Client: What does the starting design look like, and how does it sit on its target, the core-binding (CB) domain-containing protein from a Clostridiales bacterium?

Target sequence: MTNKQLLNKMKNDMRMRNFSHYTYDSYLGKTKAIMKYFGEKKLEDVTTEELRRFLLKYLKDERKLGDRSINYYNSVIRFIYEVTLDKVLNKKQIPMRKQKKCVYKVLTKEELSTFFNVCDNFKFKTIFMLVYGS

Starting binder: PFFLFFILLLLAQLFQDFLDDFKKKHGDDFTKDDLKNFFRNFEQKAYYFVKDNFKKHGGDDDGVFDFFDKFLDFFFDV

Predicted complex (target, then binder):
């Protein structure tokens, strides 16, 4: 299966599942990045070990992505192989990374109020980075 | 360099606008689902905002995803 054929089938697979426009665009964009990394190698011929190197050596070590982004790529990989290519992945060898819990997932109402105070300061942190970052 | 600074400034303003609207709509009376939806909606809006601005300034899709993934990693790593 060529990359063009895979992308076309993947588009239909996502439409069958009624993915949001954002998820659809994000999955396609990340699939193209995966295809660019593997170059001439067909994704169906990529080994589990090569996927581990993509997630760890490339995404984490080279591109310096965080666990959230690496897990998002892992989800896209699982969709490509298990849905679009209809292949079984050795998921134990490509585990999801443990994420820090987002503040909103475990908060009481009072803690959420404190979180909104932190969020109000986000604007100042961004402006500070713009003014003093270079 | 100034382009990325302007995007970050505009993203901060967009977030503040989203937060102000959320506070007006819910006040202190919101659920965890309301908060989850708030962050999901912000993420989606921010993505298309970044994508449009990269496109206008000659950026490519690889640049959009690299910038946006790192922004989200920073933004949600609280």
């Amino acid at each position: 299966m060529t990359n063009k054929q895979l992308l076309n089938k993947m588009k239909n697979d996502m439409r069958m599942r009624n993915f949001s426009h954002y998820t659809y665009d994000s999955y396609l964009g990340k699939t193209k990045a995966i295809m660019k990394y593997f170059g001439e190698k067909k994704l169906e011929d990529v080994t589990t070990e090569e996927l581990r190197r993509f997630l760890l050596k490339y995404l984490k070590d080279e591109r310096k992505l965080g666990d959230r982004s690496i897990n998002y790529y892992n989800s896209v990989i699982r969709f490509i192989y298990e849905v679009t290519l209809d292949k079984v992945l050795n998921k134990k060898q490509i585990p999801m990374r443990k994420q820090k819990k987002c503040v909103y997932k475990v908060l009481t109402k009072e803690e959420l109020s404190t979180f909104f105070n932190v969020c109000d300061n986000f604007k100042f942190k961004t402006i500070f980075m713009l003014v003093y970052g270079s | 360099p100034f382009f990325l600074f302007f995007i970050l400034l505009l993203l901060a303003q967009l977030f503040q606008d989203f937060l102000d609207d959320f506070k007006k709509k819910h006040g202190d009376d919101f659920t965890k689902d309301d908060l989850k939806n708030f962050f999901r909606n912000f993420e989606q809006k921010a993505y298309y905002f970044v994508k449009d601005n990269f496109k206008k300034h000659g950026g490519d899709d690889d640049g959009v995803f690299d910038f946006f993934d790192k922004f989200l990693d920073f933004f949600f790593d609280v």

Consultant: It is a three-helix minibinder of 78 residues. Helix 1 lies along the target's C-terminal region, around Phe116 and Leu130. Helix 2 reaches target Tyr104 and Tyr22, while helix 3 presents aspartates to target Lys30, Arg63 and Ser69.

Each effect rests on how a prediction model rates the interface, so structures and outcomes alike are computed, not measured. Every trial modifies the baseline, the best design so far, and is compared with it.

Client: What comes of changing binder Asp28 to Glu and Phe39 to Ile?

Consultant: Asp28, in a loop, grazes target Lys109, and Phe39 in helix 2 rests against target Tyr104 and Phe115. The pair is predicted to impair binding. Glu28 stays peripheral, Ile39 keeps only Tyr104, and the binder shifts. Isoleucine may be too short to span both rings.

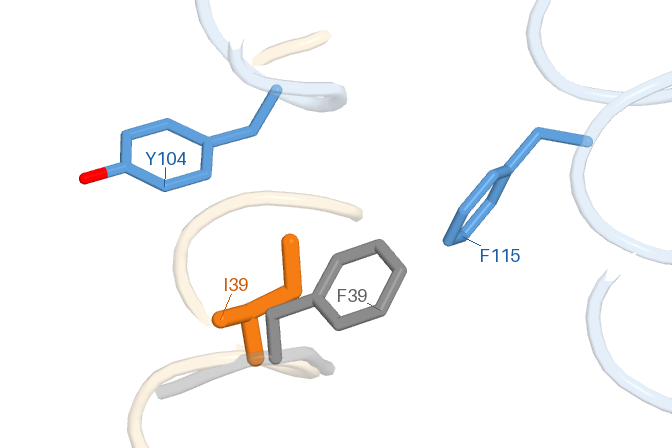
Phe39 to Ile beside target Tyr104 and Phe115, with the old side chain gray, the new one orange and target residues blue. Dashes in these pictures mark polar contacts in a single prediction; the text follows the consensus of the predictions, so the two can differ.

Client: And Lys36 to Ala with Asp77 to Glu?

Consultant: Lys36 in helix 2 leans on target Tyr104, while Asp77 in helix 3 forms a salt bridge with target Lys100. The modelled interface holds level. Ala36 still meets Tyr104, and Glu77 trades the bridge for a hydrogen bond to the target's Arg68 backbone, suggesting the bridge is replaceable.

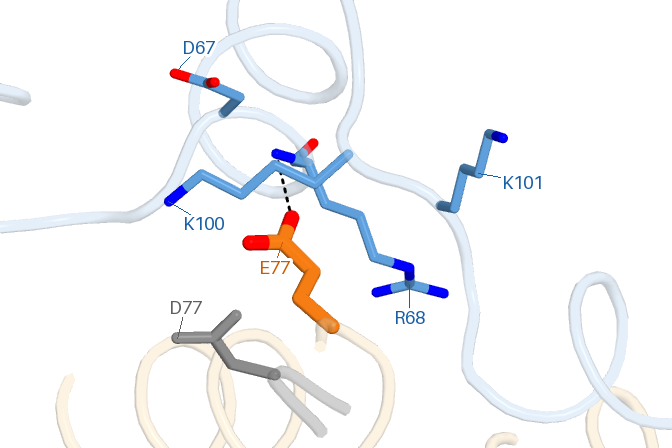
Asp77 to Glu, with target Arg68 and Lys100.

Client: What about Glu43 to Gly, Asp62 to Leu and Phe76 to Tyr?

Consultant: Glu43 in helix 2 hydrogen-bonds to target Tyr22 and pairs with Arg68. In helix 3, Asp62 pairs with target Lys36 and Phe76 lies against Arg68. Together the changes are predicted to impair binding severely, leaving no reliable placement. Removing two acids that face positive charges is a plausible cause, and glycine can also loosen a helix.

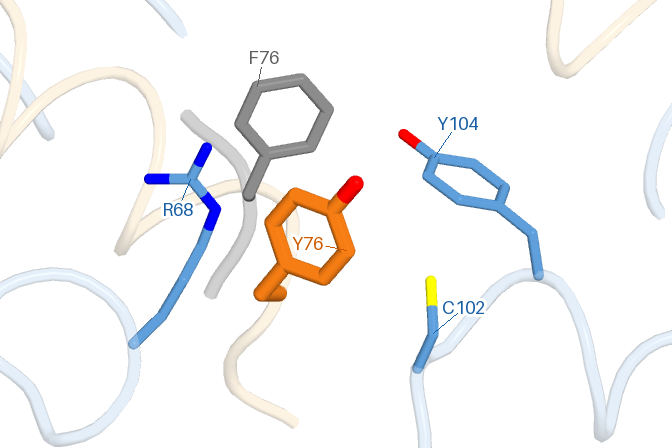
Phe76 to Tyr, with target Arg68, Cys102 and Tyr104.

Client: In helix 1, how do Phe5 to Tyr, Leu8 to Phe and Gln16 to Arg fare?

Consultant: Phe5 and Leu8 both touch target Leu130, and Gln16 skims target Asp120 and Lys123. Predicted binding is essentially unchanged. Neither new ring holds a steady contact and Arg16 only brushes Asp120, though binder Lys51 gains a salt bridge to target Asp25. The Leu130 contacts probably contribute little.

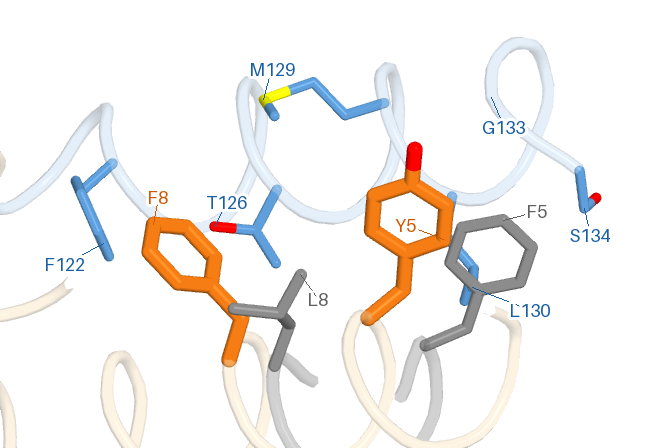
Phe5 to Tyr and Leu8 to Phe, near target Thr126, Met129 and Leu130.

Client: What does Phe74 to Lys do by itself?

Consultant: Phe74 in helix 3 sits against target Phe122. The modelled interface improves, and Lys74 enters the baseline. It only grazes target Lys125 and Met129, but binder Phe65 gains contact with target Ser26 and the Lys51 bridge to Asp25 appears. That bridge brought no net gain in the previous trial, so the contacts explain little. Perhaps a flexible, polar side chain lets the helix settle better.

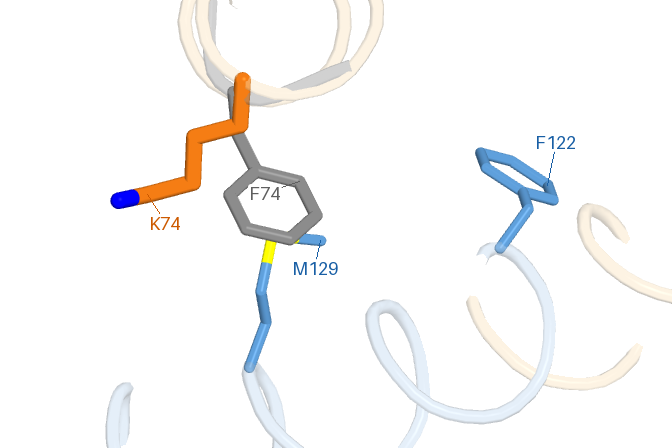
Phe74 to Lys, with target Phe122 and Met129.

Client: How about Leu4 to Val, Lys32 to Gln and Phe38 to Gln?

Consultant: Leu4 in helix 1 hardly reaches target Leu130. In helix 2, Lys32 hydrogen-bonds to the target's Leu107 backbone, and Phe38 has no consistent target partner. The modelled interface deteriorates sharply, and the binder's position becomes uncertain. Glutamine may be too short for Lys32's bond, or too polar if Phe38 supports the binder's core.

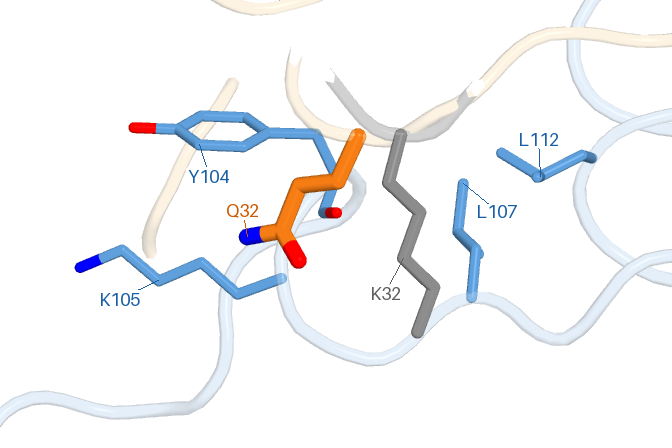
Lys32 to Gln, overlaid on the baseline pose near target Tyr104 and Leu107.

Client: And Lys32 to Ile, Lys74 to Leu and Val78 to Tyr?

Consultant: Lys32 has that backbone bond, Lys74 lies at the rim, and the terminal Val78 touches target Val103. This set is predicted to impair binding greatly. Ile32 rests on target Tyr104 instead, while Leu74 and Tyr78 merely brush target Thr126 and Lys101. The lost hydrogen bond is one suspect, and making position 74 hydrophobic again is another.

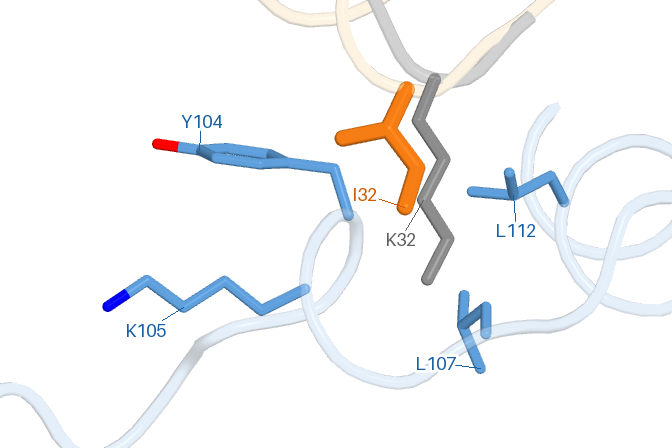
Lys32 to Ile, with target Tyr104, Lys105 and Leu107.

Client: What happens with Phe30 to Asp, Tyr47 to Asn and Phe76 to Trp?

Consultant: Phe30, in a loop, covers target Leu112 and Phe116. Tyr47 in helix 2 meets target Tyr22 and Asp25, and Phe76 meets target Arg68 and Tyr104. The modelled interface deteriorates drastically, with no dependable pose. A charge against a hydrophobic patch is probably costly, though the lost ring at 47 or added bulk at 76 could also matter.

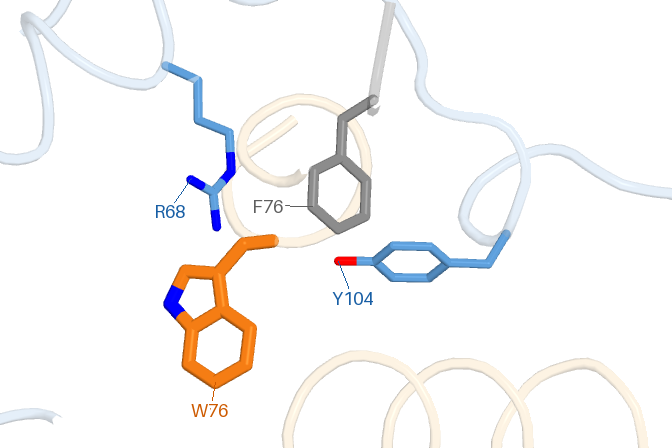
Phe76 to Trp, placed on the baseline pose beside target Arg68 and Tyr104.

Client: Take Leu72 to Met alone.

Consultant: Leu72 in helix 3 lies against target Arg68. Predicted binding stays about the same. Met72 makes fainter contact there and binder Lys36 leaves target Tyr104, so another flexible, nonpolar side chain seems acceptable.

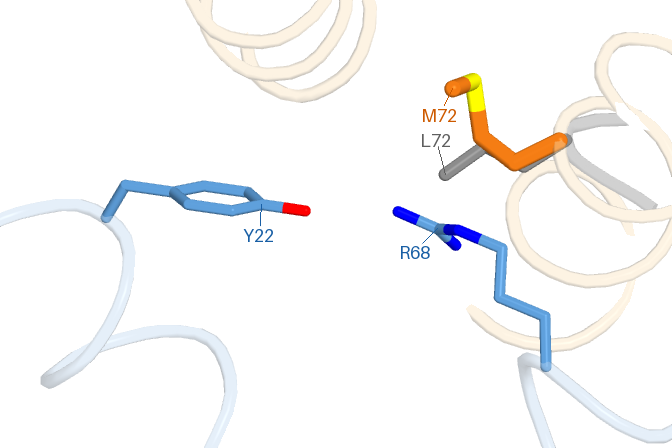
Leu72 to Met, with target Tyr22 and Arg68.

Client: And binder Lys36 to Arg?

Consultant: The lysine rests on target Tyr104. The modelled interface neither improves nor deteriorates. Arg36 scarcely reaches the ring, which suggests this contact bears little load.

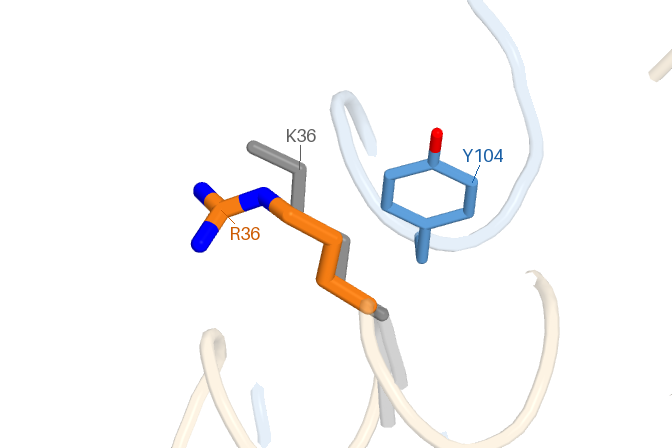
Lys36 to Arg, beside target Tyr104.

Client: What of Ala12 to Ile with Asp69 to Glu?

Consultant: Ala12 in helix 1 touches target Thr126. Asp69 in helix 3 pairs with target Lys30 and makes a backbone hydrogen bond with Ser69. These changes are predicted to impair binding heavily, and no trustworthy pose emerges. Both add size, so crowding at either site is plausible, even with the charge preserved.

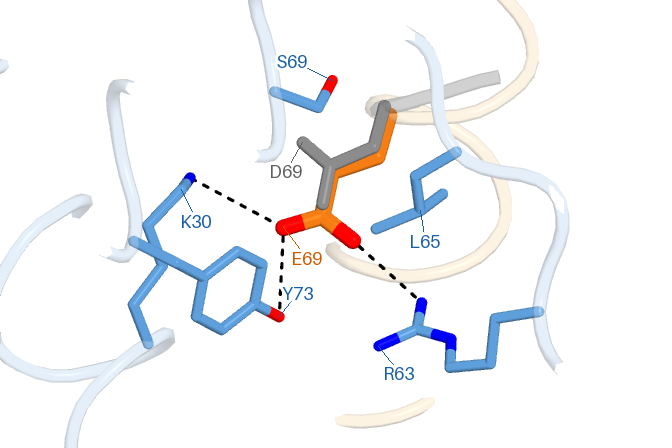
Asp69 to Glu, with target Lys30, Arg63 and Ser69.

Client: How do Gln44 to Trp and Tyr47 to Leu turn out?

Consultant: Both helix 2 residues press on target Tyr22, and Tyr47 also touches Asp25. The modelled interface deteriorates badly, with no credible arrangement. Tryptophan may crowd Tyr22, or leucine may fail to replace the flat ring. Neither change is isolated.

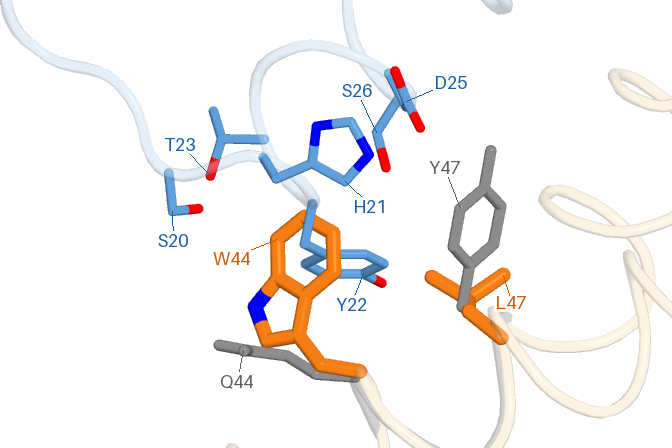
Gln44 to Trp and Tyr47 to Leu, overlaid on the baseline pose near target Tyr22 and Asp25.

Client: What about Phe15 to Gln, Asp69 to Leu and Asp73 to Pro?

Consultant: Phe15 in helix 1 contacts target Phe122, and Asp69 has its Lys30 bridge. Asp73, a helical turn further on, hydrogen-bonds to target Gly66 and Ser69. The combination is predicted to impair binding severely, and the binder finds no clear seat. It removes a ring and two acids, and proline probably distorts helix 3 as well.

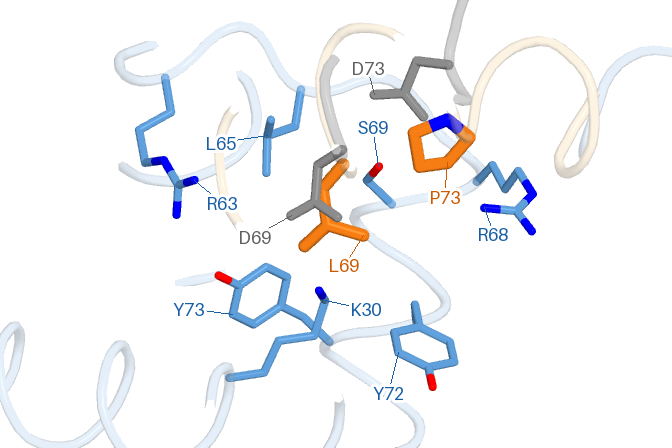
Asp69 to Leu and Asp73 to Pro, placed on the baseline pose near target Lys30, Arg68 and Ser69.

Client: And binder Lys36 to Met?

Consultant: The starting point is again lysine against target Tyr104. Predicted binding shows no real change. Met36 keeps that contact, binder Lys32 gains a bond to the target's Lys105 backbone, and the Lys51 bridge disappears. Position 36 apparently needs no charge.

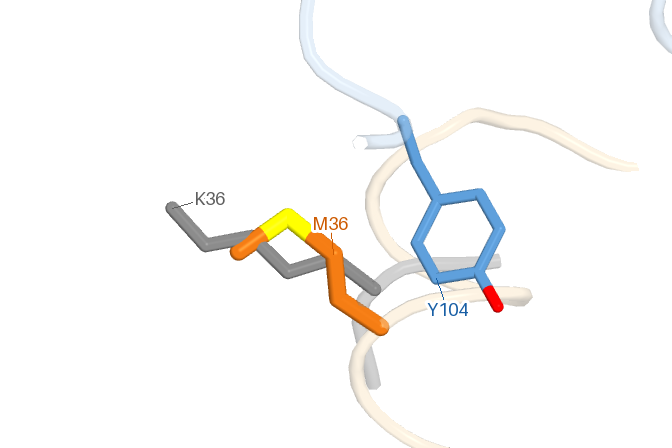
Lys36 to Met, beside target Tyr104.

Client: What follows from Leu8 to Ala and Phe75 to Leu?

Consultant: Leu8 touches target Leu130, and Phe75 in helix 3 touches target Phe122. Here the modelled interface deteriorates. Both replacements keep their partners, and contacts elsewhere are both gained and lost, so there is no clear explanation. The smaller side chains may leave the binder less well packed.

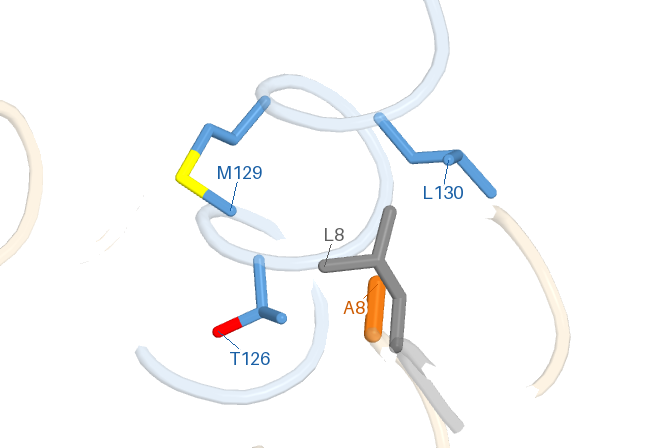
Leu8 to Ala, with target Thr126, Met129 and Leu130.

Client: How about Leu35 to Val, Phe65 to Asn and Val78 to Leu?

Consultant: Leu35 in helix 2 meets target Tyr104 and Leu112, Phe65 in helix 3 lies over target Ser26 and Gly29, and Val78 touches target Val103. The trio is predicted to improve binding, and all three join the baseline. Val35 contacts Tyr104 and Phe116, Asn65 hydrogen-bonds to the Gly29 backbone, and Leu78 just skims Val103. Smaller residues at 35 and 65 may allow a closer fit, but the credit cannot be divided.

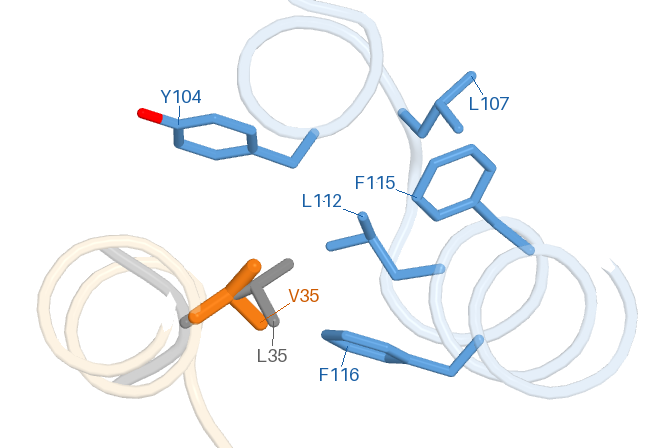
Leu35 to Val, with target Tyr104, Leu112 and Phe116.

Client: What does Leu72 to Met do on this baseline?

Consultant: Leu72 still lies against target Arg68. The modelled interface is much as before. Met72 again touches it only lightly, and binder Phe76 loses its own Arg68 contact, so snug packing there seems optional.

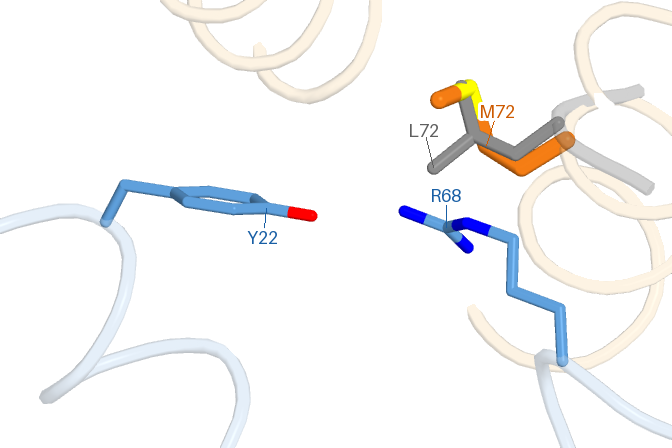
Leu72 to Met in the updated baseline, with target Tyr22 and Arg68.

Client: And Leu72 to His?

Consultant: Replacing that same leucine beside target Arg68 with histidine is predicted to impair binding. His72 keeps the contact, but binder Glu43 loses its salt bridge to Arg68, and Asn65 switches from target Gly29 to Tyr73. A rigid, polar ring may disturb neighbours that leucine and methionine accommodate.

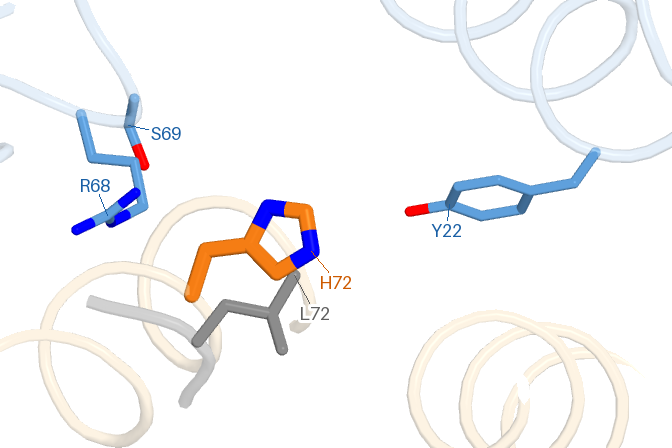
Leu72 to His, with target Tyr22, Arg68 and Ser69.

Client: What about Phe76 to Tyr with Asp77 to Ser?

Consultant: Phe76 touches target Arg68, Cys102 and Tyr104, and Asp77 pairs with target Lys100. The modelled interface improves, and both changes are kept. Tyr76 retains Cys102 and Tyr104, while Ser77 has no lasting partner. No added contact accounts for the gain. It does suggest that Tyr76's earlier setback came from the accompanying changes at 43 and 62.

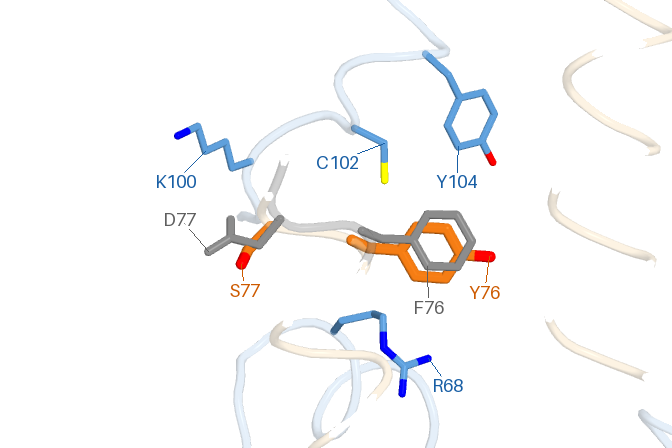
Phe76 to Tyr and Asp77 to Ser, with target Arg68, Lys100, Cys102 and Tyr104.

Client: Which design comes out best overall?

Consultant: The one combining Leu35 to Val, Phe65 to Asn, Phe74 to Lys, Phe76 to Tyr, Asp77 to Ser and Val78 to Leu. It is predicted to improve binding greatly over the start, and its interface is modelled with confidence.

Final binder: PFFLFFILLLLAQLFQDFLDDFKKKHGDDFTKDDVKNFFRNFEQKAYYFVKDNFKKHGGDDDGVNDFFDKFLDKFYSL

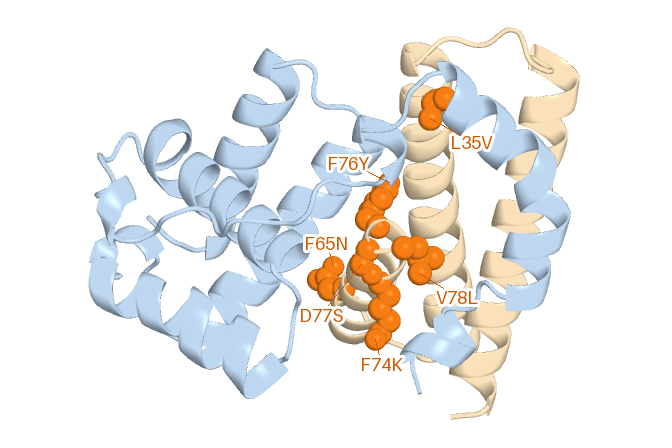
The whole final complex, with the target pale blue, the binder pale orange and side chains that differ from the start as orange spheres.

Client: So what does this target want from a binder?

Consultant: The predictions favor hydrophobic cover for target Tyr104, Leu112 and Phe116, supplied by binder Phe30, a compact Val35, and aromatic rings at 39 and 76. Binder Lys32 bonds to the target backbone nearby. Around target Tyr22, they favor keeping binder Glu43, Gln44, Tyr47 and Tyr48.

Helix 3 should offer acids at 62, 66, 69 and 73 to target Lys36, Arg63, Lys30 and Arg68. Polar residues suit binder positions 65 and 74, a flexible nonpolar one suits 72, and 36 is permissive.

The predictions argue against histidine at 72 and, less surely because those changes came in groups, against removing the acids or Lys32, adding bulk at 12, 44 or 69, shrinking Phe39 or Phe75, charging position 30, or putting glycine or proline in the contact helices.